# Mutations in a minibinder against VSTM4

The target is the Ig-like domain of human V-set and transmembrane domain-containing protein 4 (VSTM4).

Target sequence: LNVTVSPGPVVDYLEGENATLLCHVSQKRRKDSLLAVRWFFAHSFDSQEALMVKMTKLRVVQYYGNFSRSAKRRRLRLLEEQRGALYRLSVLTLQPSDQGHYVCRVQEISRHRNKWTAWSNGSSATEMRVIS

Starting binder sequence: DENGEVEFIVDLNVKYELSEKVKKMVEFEAFVKFMEAVQEEIGTILIEVLPGGRQRIILTKRQFRRLMKVLREKGVTLEEFLEAFKEFLRELSQ

Predicted starting complex, target first:
């Protein structure tokens, strides 16, 4: 897979704005494969990444950890567009605590003989800065 | 619940004996087609991953009404759907 996040490699937003990050995915090995898309957040490039949200095919969106709390969950939107070529993460009403690194990691998988097989993967990141 | 949301909690660590109808529903390729039809009507299904292997399925009232319409058209009860969807979530977590 070729995975690219935009805007990047650094993007600035004002506190209170809505941010949109795009994860572009291309070069699938198989037509019948599914993509597992995970967005991670880290407060700095040295910090451990925390899984925010996962989307698999069929637009089931799973929120994890602190990002599953109702207030934060309502500020996050994850959408699939262009038949799986684009995954949009929107962070609404930005707060200073939203500043950090957003990493999109994608795995191409398929189900074969009742088991999941990984065919390819990719990742890309951007740094979001929130200006008070 | 509050503000027009409907929630269901499933525990992925708890397994029940499935009816024959549900066993057929959870065959992966068949369920994918079923879920595509559901998804066209209701859009994105939101899940809150909870401690202890539980997951909370969150729908707006509009999504729930549309889900029930699709389930009625396909002759599936809500309980059957939730049992099948739970198995689907377990498969996706592998």
């Amino acid at each position: 897979l070729n995975v690219t996040v935009s805007p990047g490699p650094v993007v600035d937003y004002l506190e209170g704005e809505n941010a949109t990050l795009l994860c572009h995915v291309s070069q699938k090995r198989r037509k019948d494969s599914l993509l597992a898309v995970r967005w991670f957040f880290a407060h700095s490039f040295d910090s451990q990444e925390a899984l925010m949200v996962k989307m698999t095919k069929l637009r089931v969106v799973q929120y994890y950890g602190n990002f599953s709390r109702s207030a934060k969950r309502r500020r996050l939107r994850l959408l699939e567009e262009q038949r799986g070529a684009l995954y949009r993460l929107s962070v609404l009403t930005l707060q200073p605590s939203d500043q950090g690194h957003y990493v999109c990691r994608v795995q191409e998988i398929s189900r074969h003989r009742n088991k999941w097989t990984a065919w390819s993967n990719g990742s890309s990141a951007t740094e979001m800065r929130v200006i008070s | 619940d509050e503000n027009g949301e409907v929630e269901f909690i499933v525990d992925l660590n708890v397994k029940y004996e499935l009816s024959e109808k549900v066993k057929k529903m959870v065959e992966f390729e068949a369920f994918v087609k079923f879920m595509e039809a559901v998804q066209e009507e209701i859009g994105t299904i939101l899940i809150e991953v909870l401690p202890g292997g539980r997951q909370r399925i969150i729908l707006t009232k509009r999504q729930f009404r549309r889900l029930m319409k699709v389930l009625r058209e396909k002759g599936v009860t809500l309980e059957e759907f939730l049992e099948a969807f739970k198995e689907f979530l377990r498969e996706l977590s592998q």

All structures and binding effects described here are predicted by computation, not measured in the laboratory.

## 1. Positions 44, 55 and 58

The starting binder, the initial template, receives T44->S, Q55->V and I58->K. Its T44 rests on target V61, Q55 hydrogen-bonds to target Q62, and I58 grazes target R73. The candidate ranks worse and is set aside. It has no reliable bound model, so the blame cannot be divided.

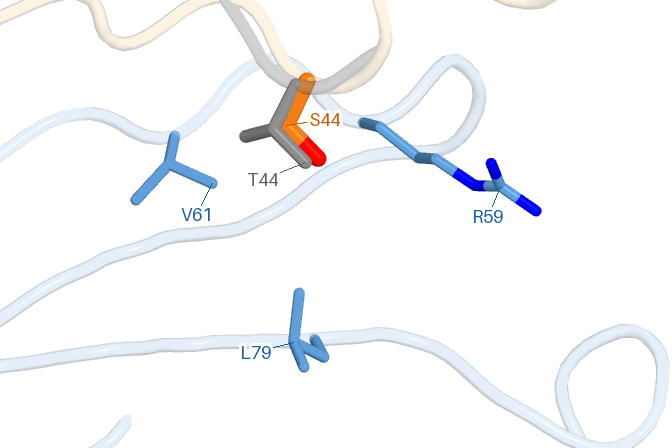
T44->S on the template's pose, with the old side chain gray, the new one orange, and target R59, V61 and L79 blue. Throughout, dashed lines are the polar contacts of just the one model drawn; the discussion ignores those that don't recur across predictions.

## 2. Positions 32, 48 and 49

V32->N changes a helix residue lying against target L58. E48->H and V49->I alter the binder's second strand, where E48 meets target S68 and V49 meets target Y63 and Y64. The calculation disfavors the combination. No dependable pose emerges to show which contact suffers.

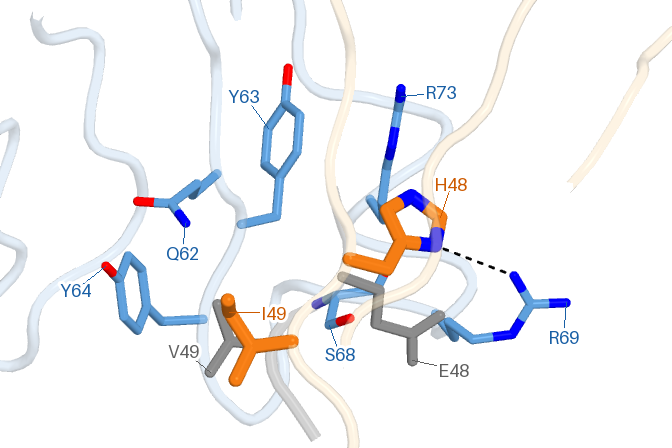
V49->I and E48->H near target Y63, Y64 and S68.

## 3. Position 46

L46->I reshapes a strand residue in marginal contact with target V61, Y63 and R73. The rank is essentially unchanged, and the template stays. Isoleucine settles against Y63, while binder E5 loses its salt bridge to target R74; small gains and losses may cancel.

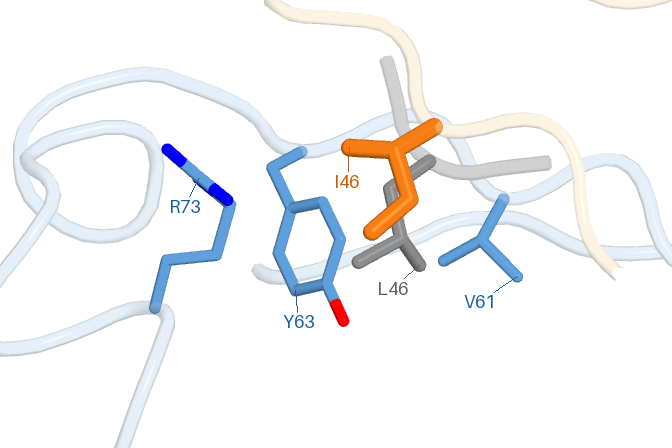
L46->I beside target V61, Y63 and R73.

## 4. Positions 46, 48 and 91

This candidate combines L46->D, E48->D and E91->S. Binder L46 is loosely engaged, E48 touches target S68, and E91 pairs with target R111. The candidate comes out level and is not adopted. D46 contacts target Y63, and D48 forms a salt bridge with target R73, perhaps offsetting the one lost at position 91.

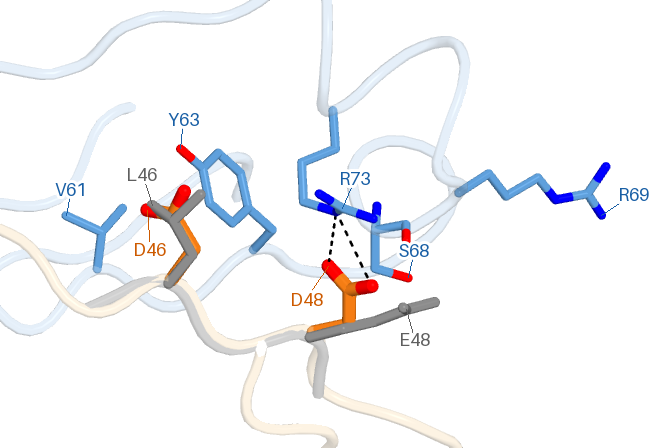
E48->D and L46->D with target Y63, S68 and R73.

## 5. Position 39

Q39->N shortens a helix residue that touches target L58 and R59 and hydrogen-bonds to the L58 backbone. The prediction shows neither gain nor loss, so glutamine remains. Asparagine gives up the packing but keeps the bond, suggesting that the extra length adds little.

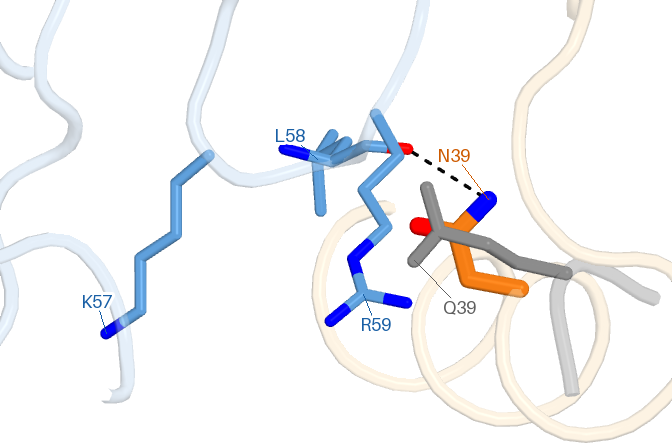
Q39->N next to target K57, L58 and R59.

## 6. Positions 47, 49 and 55

I47->W and V49->W enlarge strand residues whose backbones pair with target V61 and Y63, while Q55->S shortens the partner of target Q62. The candidate is inferior by the score. It cannot be placed with confidence, possibly because two tryptophans hold the paired strands apart.

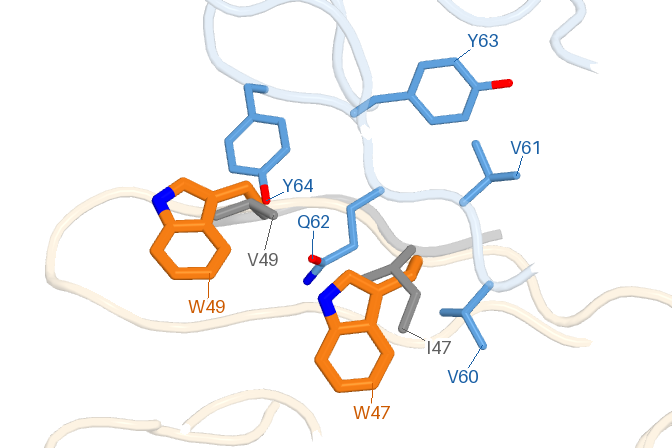
I47->W and V49->W along target V60 to Y64.

## 7. Positions 46 and 89

L46->W and L89->T replace leucines that only skim the target, the first near its Y63 and the second near its V60 and Q62. The result is a predicted loss. The pose is uncertain; added bulk on the strand or a poorer helix former at 89 could be responsible.

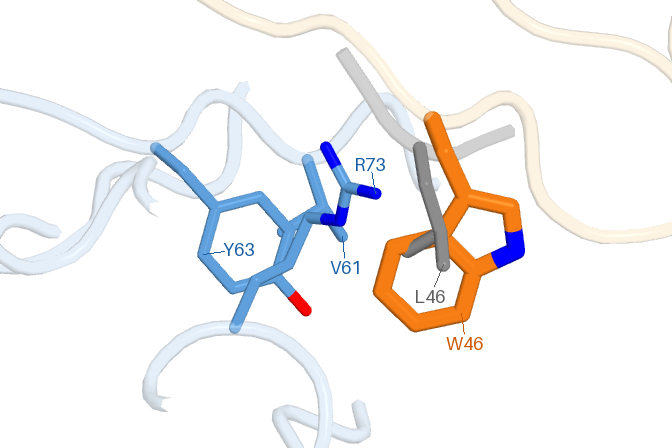
L46->W facing target V61, Y63 and R73.

## 8. Positions 44, 55 and 94

T44->E, Q55->T and Q94->Y alter, respectively, a contact with target V61, a hydrogen bond to target Q62 and a faint touch on target W116. This candidate comes out behind in the prediction. It lacks a trustworthy pose, like both earlier candidates that replace binder Q55, although none isolates that residue.

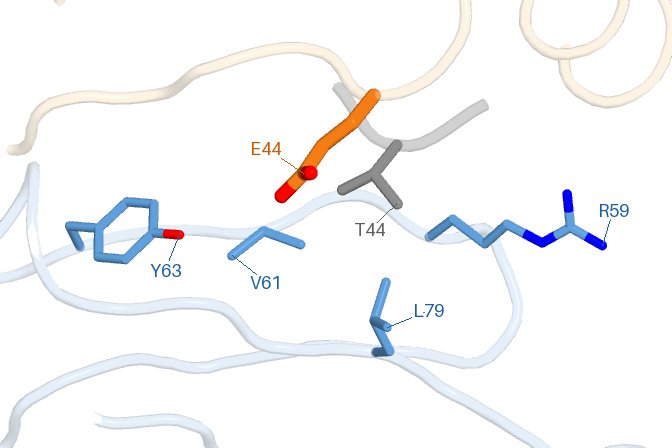
T44->E among target R59, V61, Y63 and L79.

## 9. Position 49

V49->I now appears alone. The valine lies against target Y63 and Y64 and shares a backbone hydrogen bond with Y63. The mutant ranks worse. One extra carbon is enough to leave the pose unresolved, which suggests a tight fit and could account for the result of candidate 2.

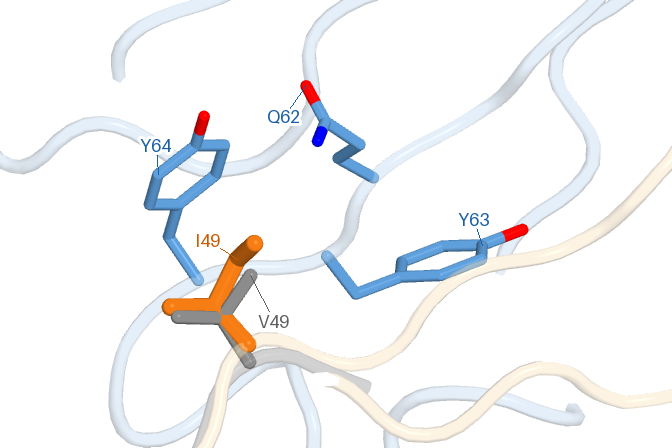
V49->I against target Q62, Y63 and Y64.

## 10. Positions 45 and 89

I45->A trims a loop residue whose backbone bonds to target R59 and V61, and L89->P changes a helix residue lightly touching target V60 and Q62. The pair is disfavored by the calculation. No convincing complex forms in the model. Proline may disrupt the helix, though the alanine could also contribute.

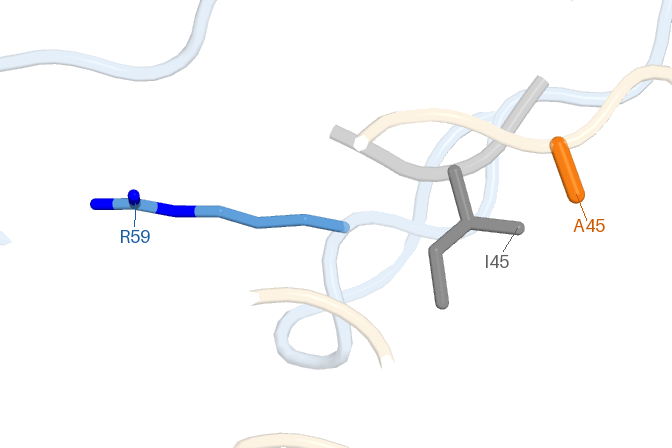
I45->A near target R59.

## 11. Position 92

L92->D puts an acid in the binder's fourth helix, where leucine bonds to target K54 through its backbone. The candidate comes out ahead in the prediction and becomes the template. D92 forms salt bridges with target R38 and K54, so a negative charge appears to suit this basic patch. Binder E87 also replaces E91 as the partner of target R111.

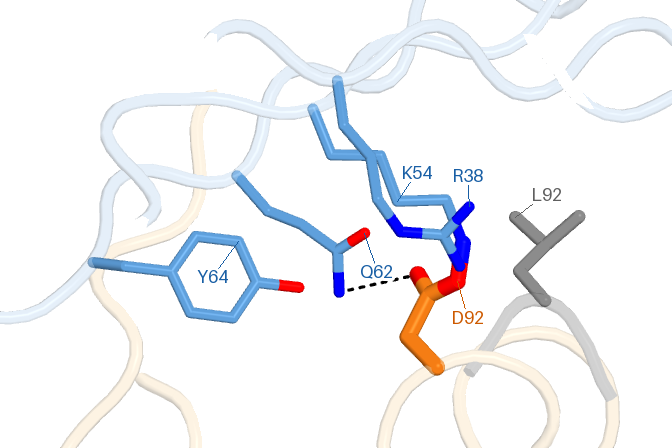
L92->D near target R38 and K54, with the old binder laid onto the new pose.

## 12. Position 46

On the D92 template, L46->F places a ring where leucine brushes target V61, Y63 and R73. A predicted loss follows. Phenylalanine sits more fully on V61 and Y63, so the contacts do not explain the result.

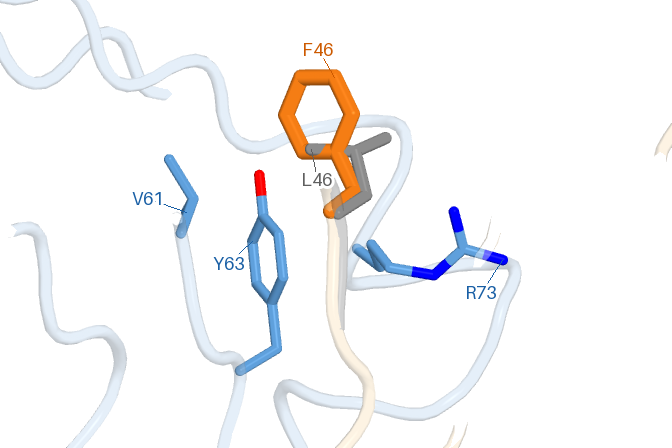
L46->F over target V61, Y63 and R73.

## 13. Positions 49 and 91

V49->F enlarges the valine held against target Q62, Y63 and Y64. E91->L removes an acid that now pairs with target K54 and touches target I109 and W116. The candidate ranks far worse. Its placement is unreliable, but crowding at 49 would agree with candidate 9, and the lost charge may add to the cost.

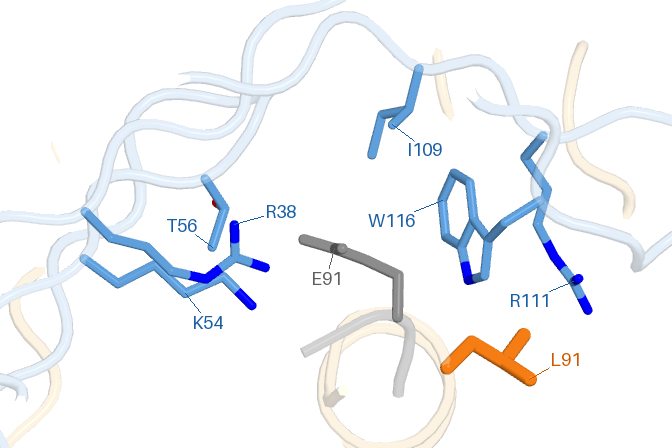
E91->L amid target K54, I109, R111 and W116.

## 14. Position 45

I45->M changes the side chain of the residue whose backbone pairs with target R59 and V61. By the score, methionine is inferior. Both backbone pairings persist, although binder Q39 no longer rests on target L58. The branched isoleucine may hold this loop in shape better.

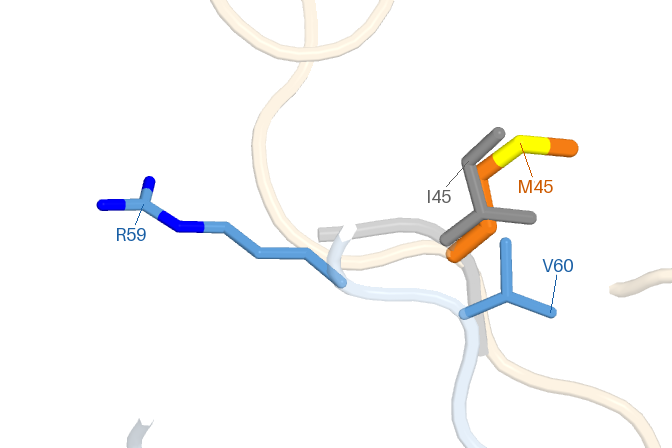
I45->M beside target R59 and V60.

## 15. Positions 34 and 88

F34->L and F88->Y replace two binder phenylalanines. F34 has no lasting target contact, whereas F88 sits among target L34, T56, L58, V60 and W116. The predicted gain is large, and both mutations join the template.

Y88 hydrogen-bonds to target T56 and the backbone of target L58, while binder F31 and V32 close against that leucine. The hydroxyl plausibly satisfies polar groups at the edge of a hydrophobic patch, but its effect is not separated from that of F34->L.

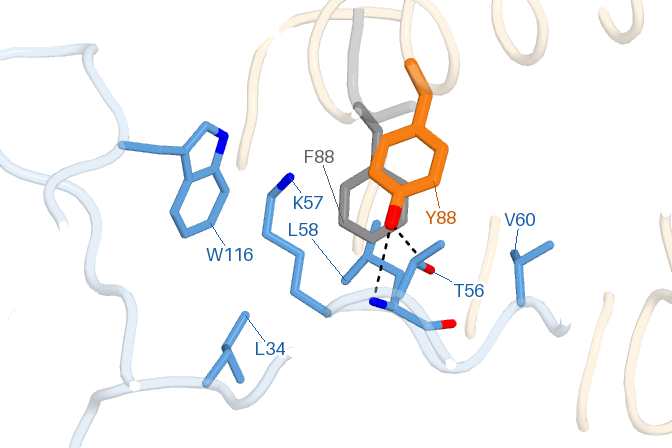
F88->Y among target T56, K57, L58, V60 and W116.

## 16. Position 39

Q39->N returns on the new template, where glutamine bonds to the backbones of target L58 and R59. The two designs rank about equally, and the template is kept. N39 retains the L58 bond. Binder M35 gains contact with target L58 as binder I45 leaves target V60, apparently an even trade.

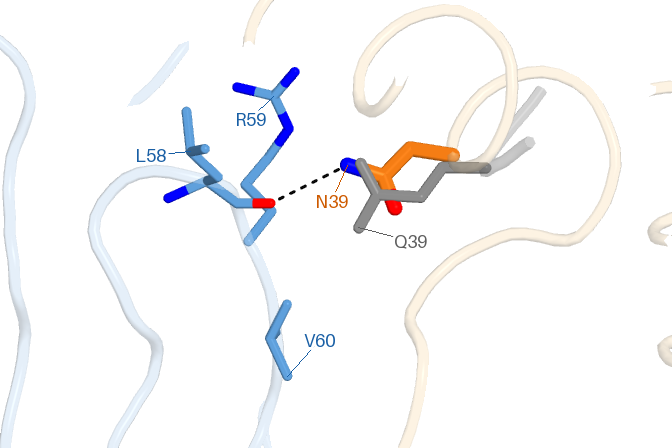
Q39->N alongside target L58, R59 and V60.

## 17. Positions 35 and 47

M35->I alters a helix residue just reaching target L58 and V60, and I47->Y alters the strand residue seated on target V60 and Q62. The calculation strongly disfavors the candidate. No pose is well defined. As in candidate 6, a ring at 47 may obstruct strand pairing, though neither tests it alone.

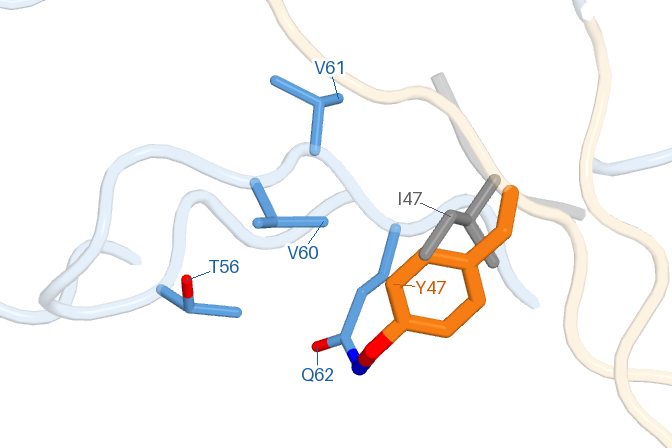
I47->Y near target T56, V60 and Q62.

## 18. Positions 46 and 47

L46->W and I47->Q change neighbors, the first now resting on target V61 and Y63 and the second on target V60 and Q62. This pair comes out far behind in the prediction. Strand pairing survives, W46 reaches target R73, and Q47 hydrogen-bonds to target Q62, but binder E5 and V32 lose their contacts with target R74 and L58. Burying a polar amide may be costly, as may a ring at 46, given candidate 12.

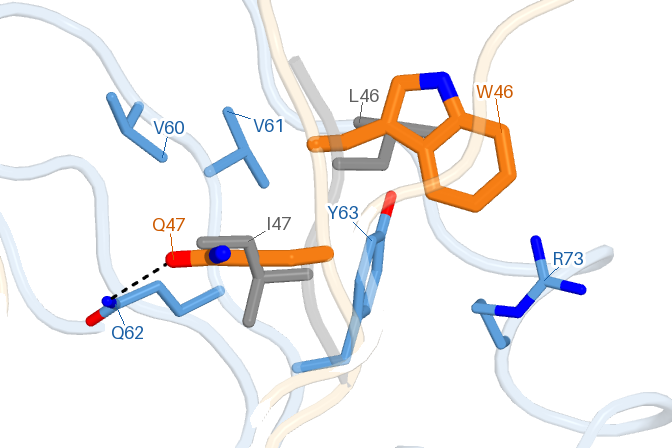
I47->Q and L46->W with target V60 to Y63 and R73.

## 19. Positions 3, 4 and 39

N3->D and G4->E add acids to a loop with no persistent target contact, and Q39->N again shortens the partner of target L58 and R59. The candidate is superior by the score, and all three mutations are kept. The contact changes repeat those of candidate 16, where Q39->N alone is neutral, so they do not explain the gain. The acids may act through long-range attraction to the target's basic residues.

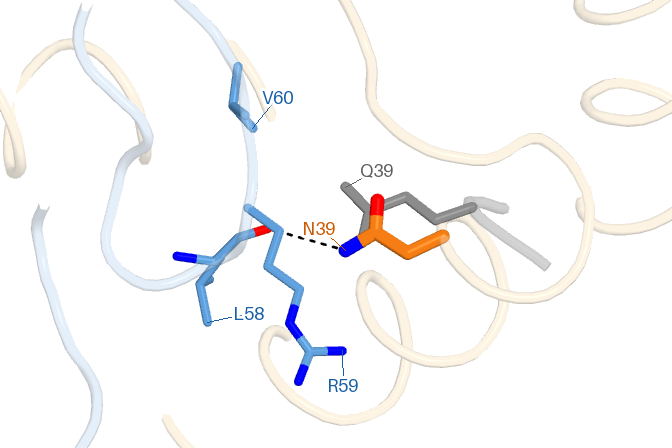
Q39->N close to target L58, R59 and V60.

## The resulting binder

Candidate 19 is the best overall and ranks far better than the start. It carries N3->D, G4->E, F34->L, Q39->N, F88->Y and L92->D, and its interface is predicted with confidence.

Final sequence: DEDEEVEFIVDLNVKYELSEKVKKMVEFEAFVKLMEAVNEEIGTILIEVLPGGRQRIILTKRQFRRLMKVLREKGVTLEEFLEAFKEYLREDSQ

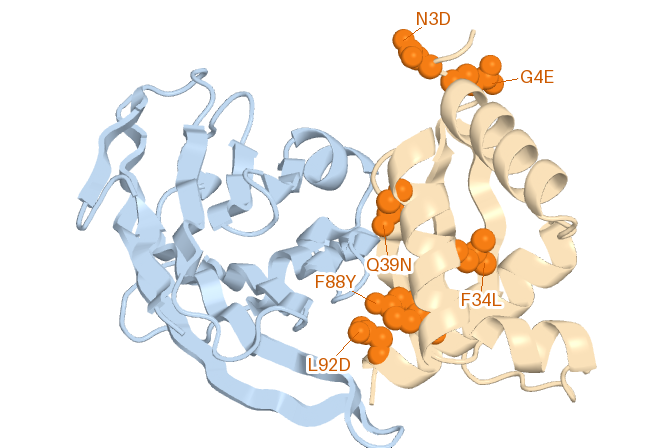
The whole final complex, with the target pale blue, the binder pale orange and the mutated side chains as orange spheres.

## What the predictions favor

The predictions favor a binder whose residues 45 to 49 pair with the target backbone at V61 and Y63, using branched hydrophobic side chains: isoleucine at 45 and 47 and valine at 49. Binder F31, M35 and F85 cover target L58 and V60, and binder F28 meets target R111 and W116. Either amide at 39 reaches the target L58 backbone, while binder Q55 bonds to target Q62.

On the fourth helix, the preferred design has tyrosine at 88, tested only alongside leucine at 34, and aspartate at 92, which ends up paired with target K54 and K57. Binder acids E5, E48 and E91 complement target R73, R74 and R111.

The predictions argue against enlarging 49, placing methionine at 45, or putting an aromatic ring at 46, where isoleucine and aspartate are tolerated. Aromatic or polar residues at 47 and replacements of Q55 or L89 are also disfavored, although that evidence comes only from combined mutations.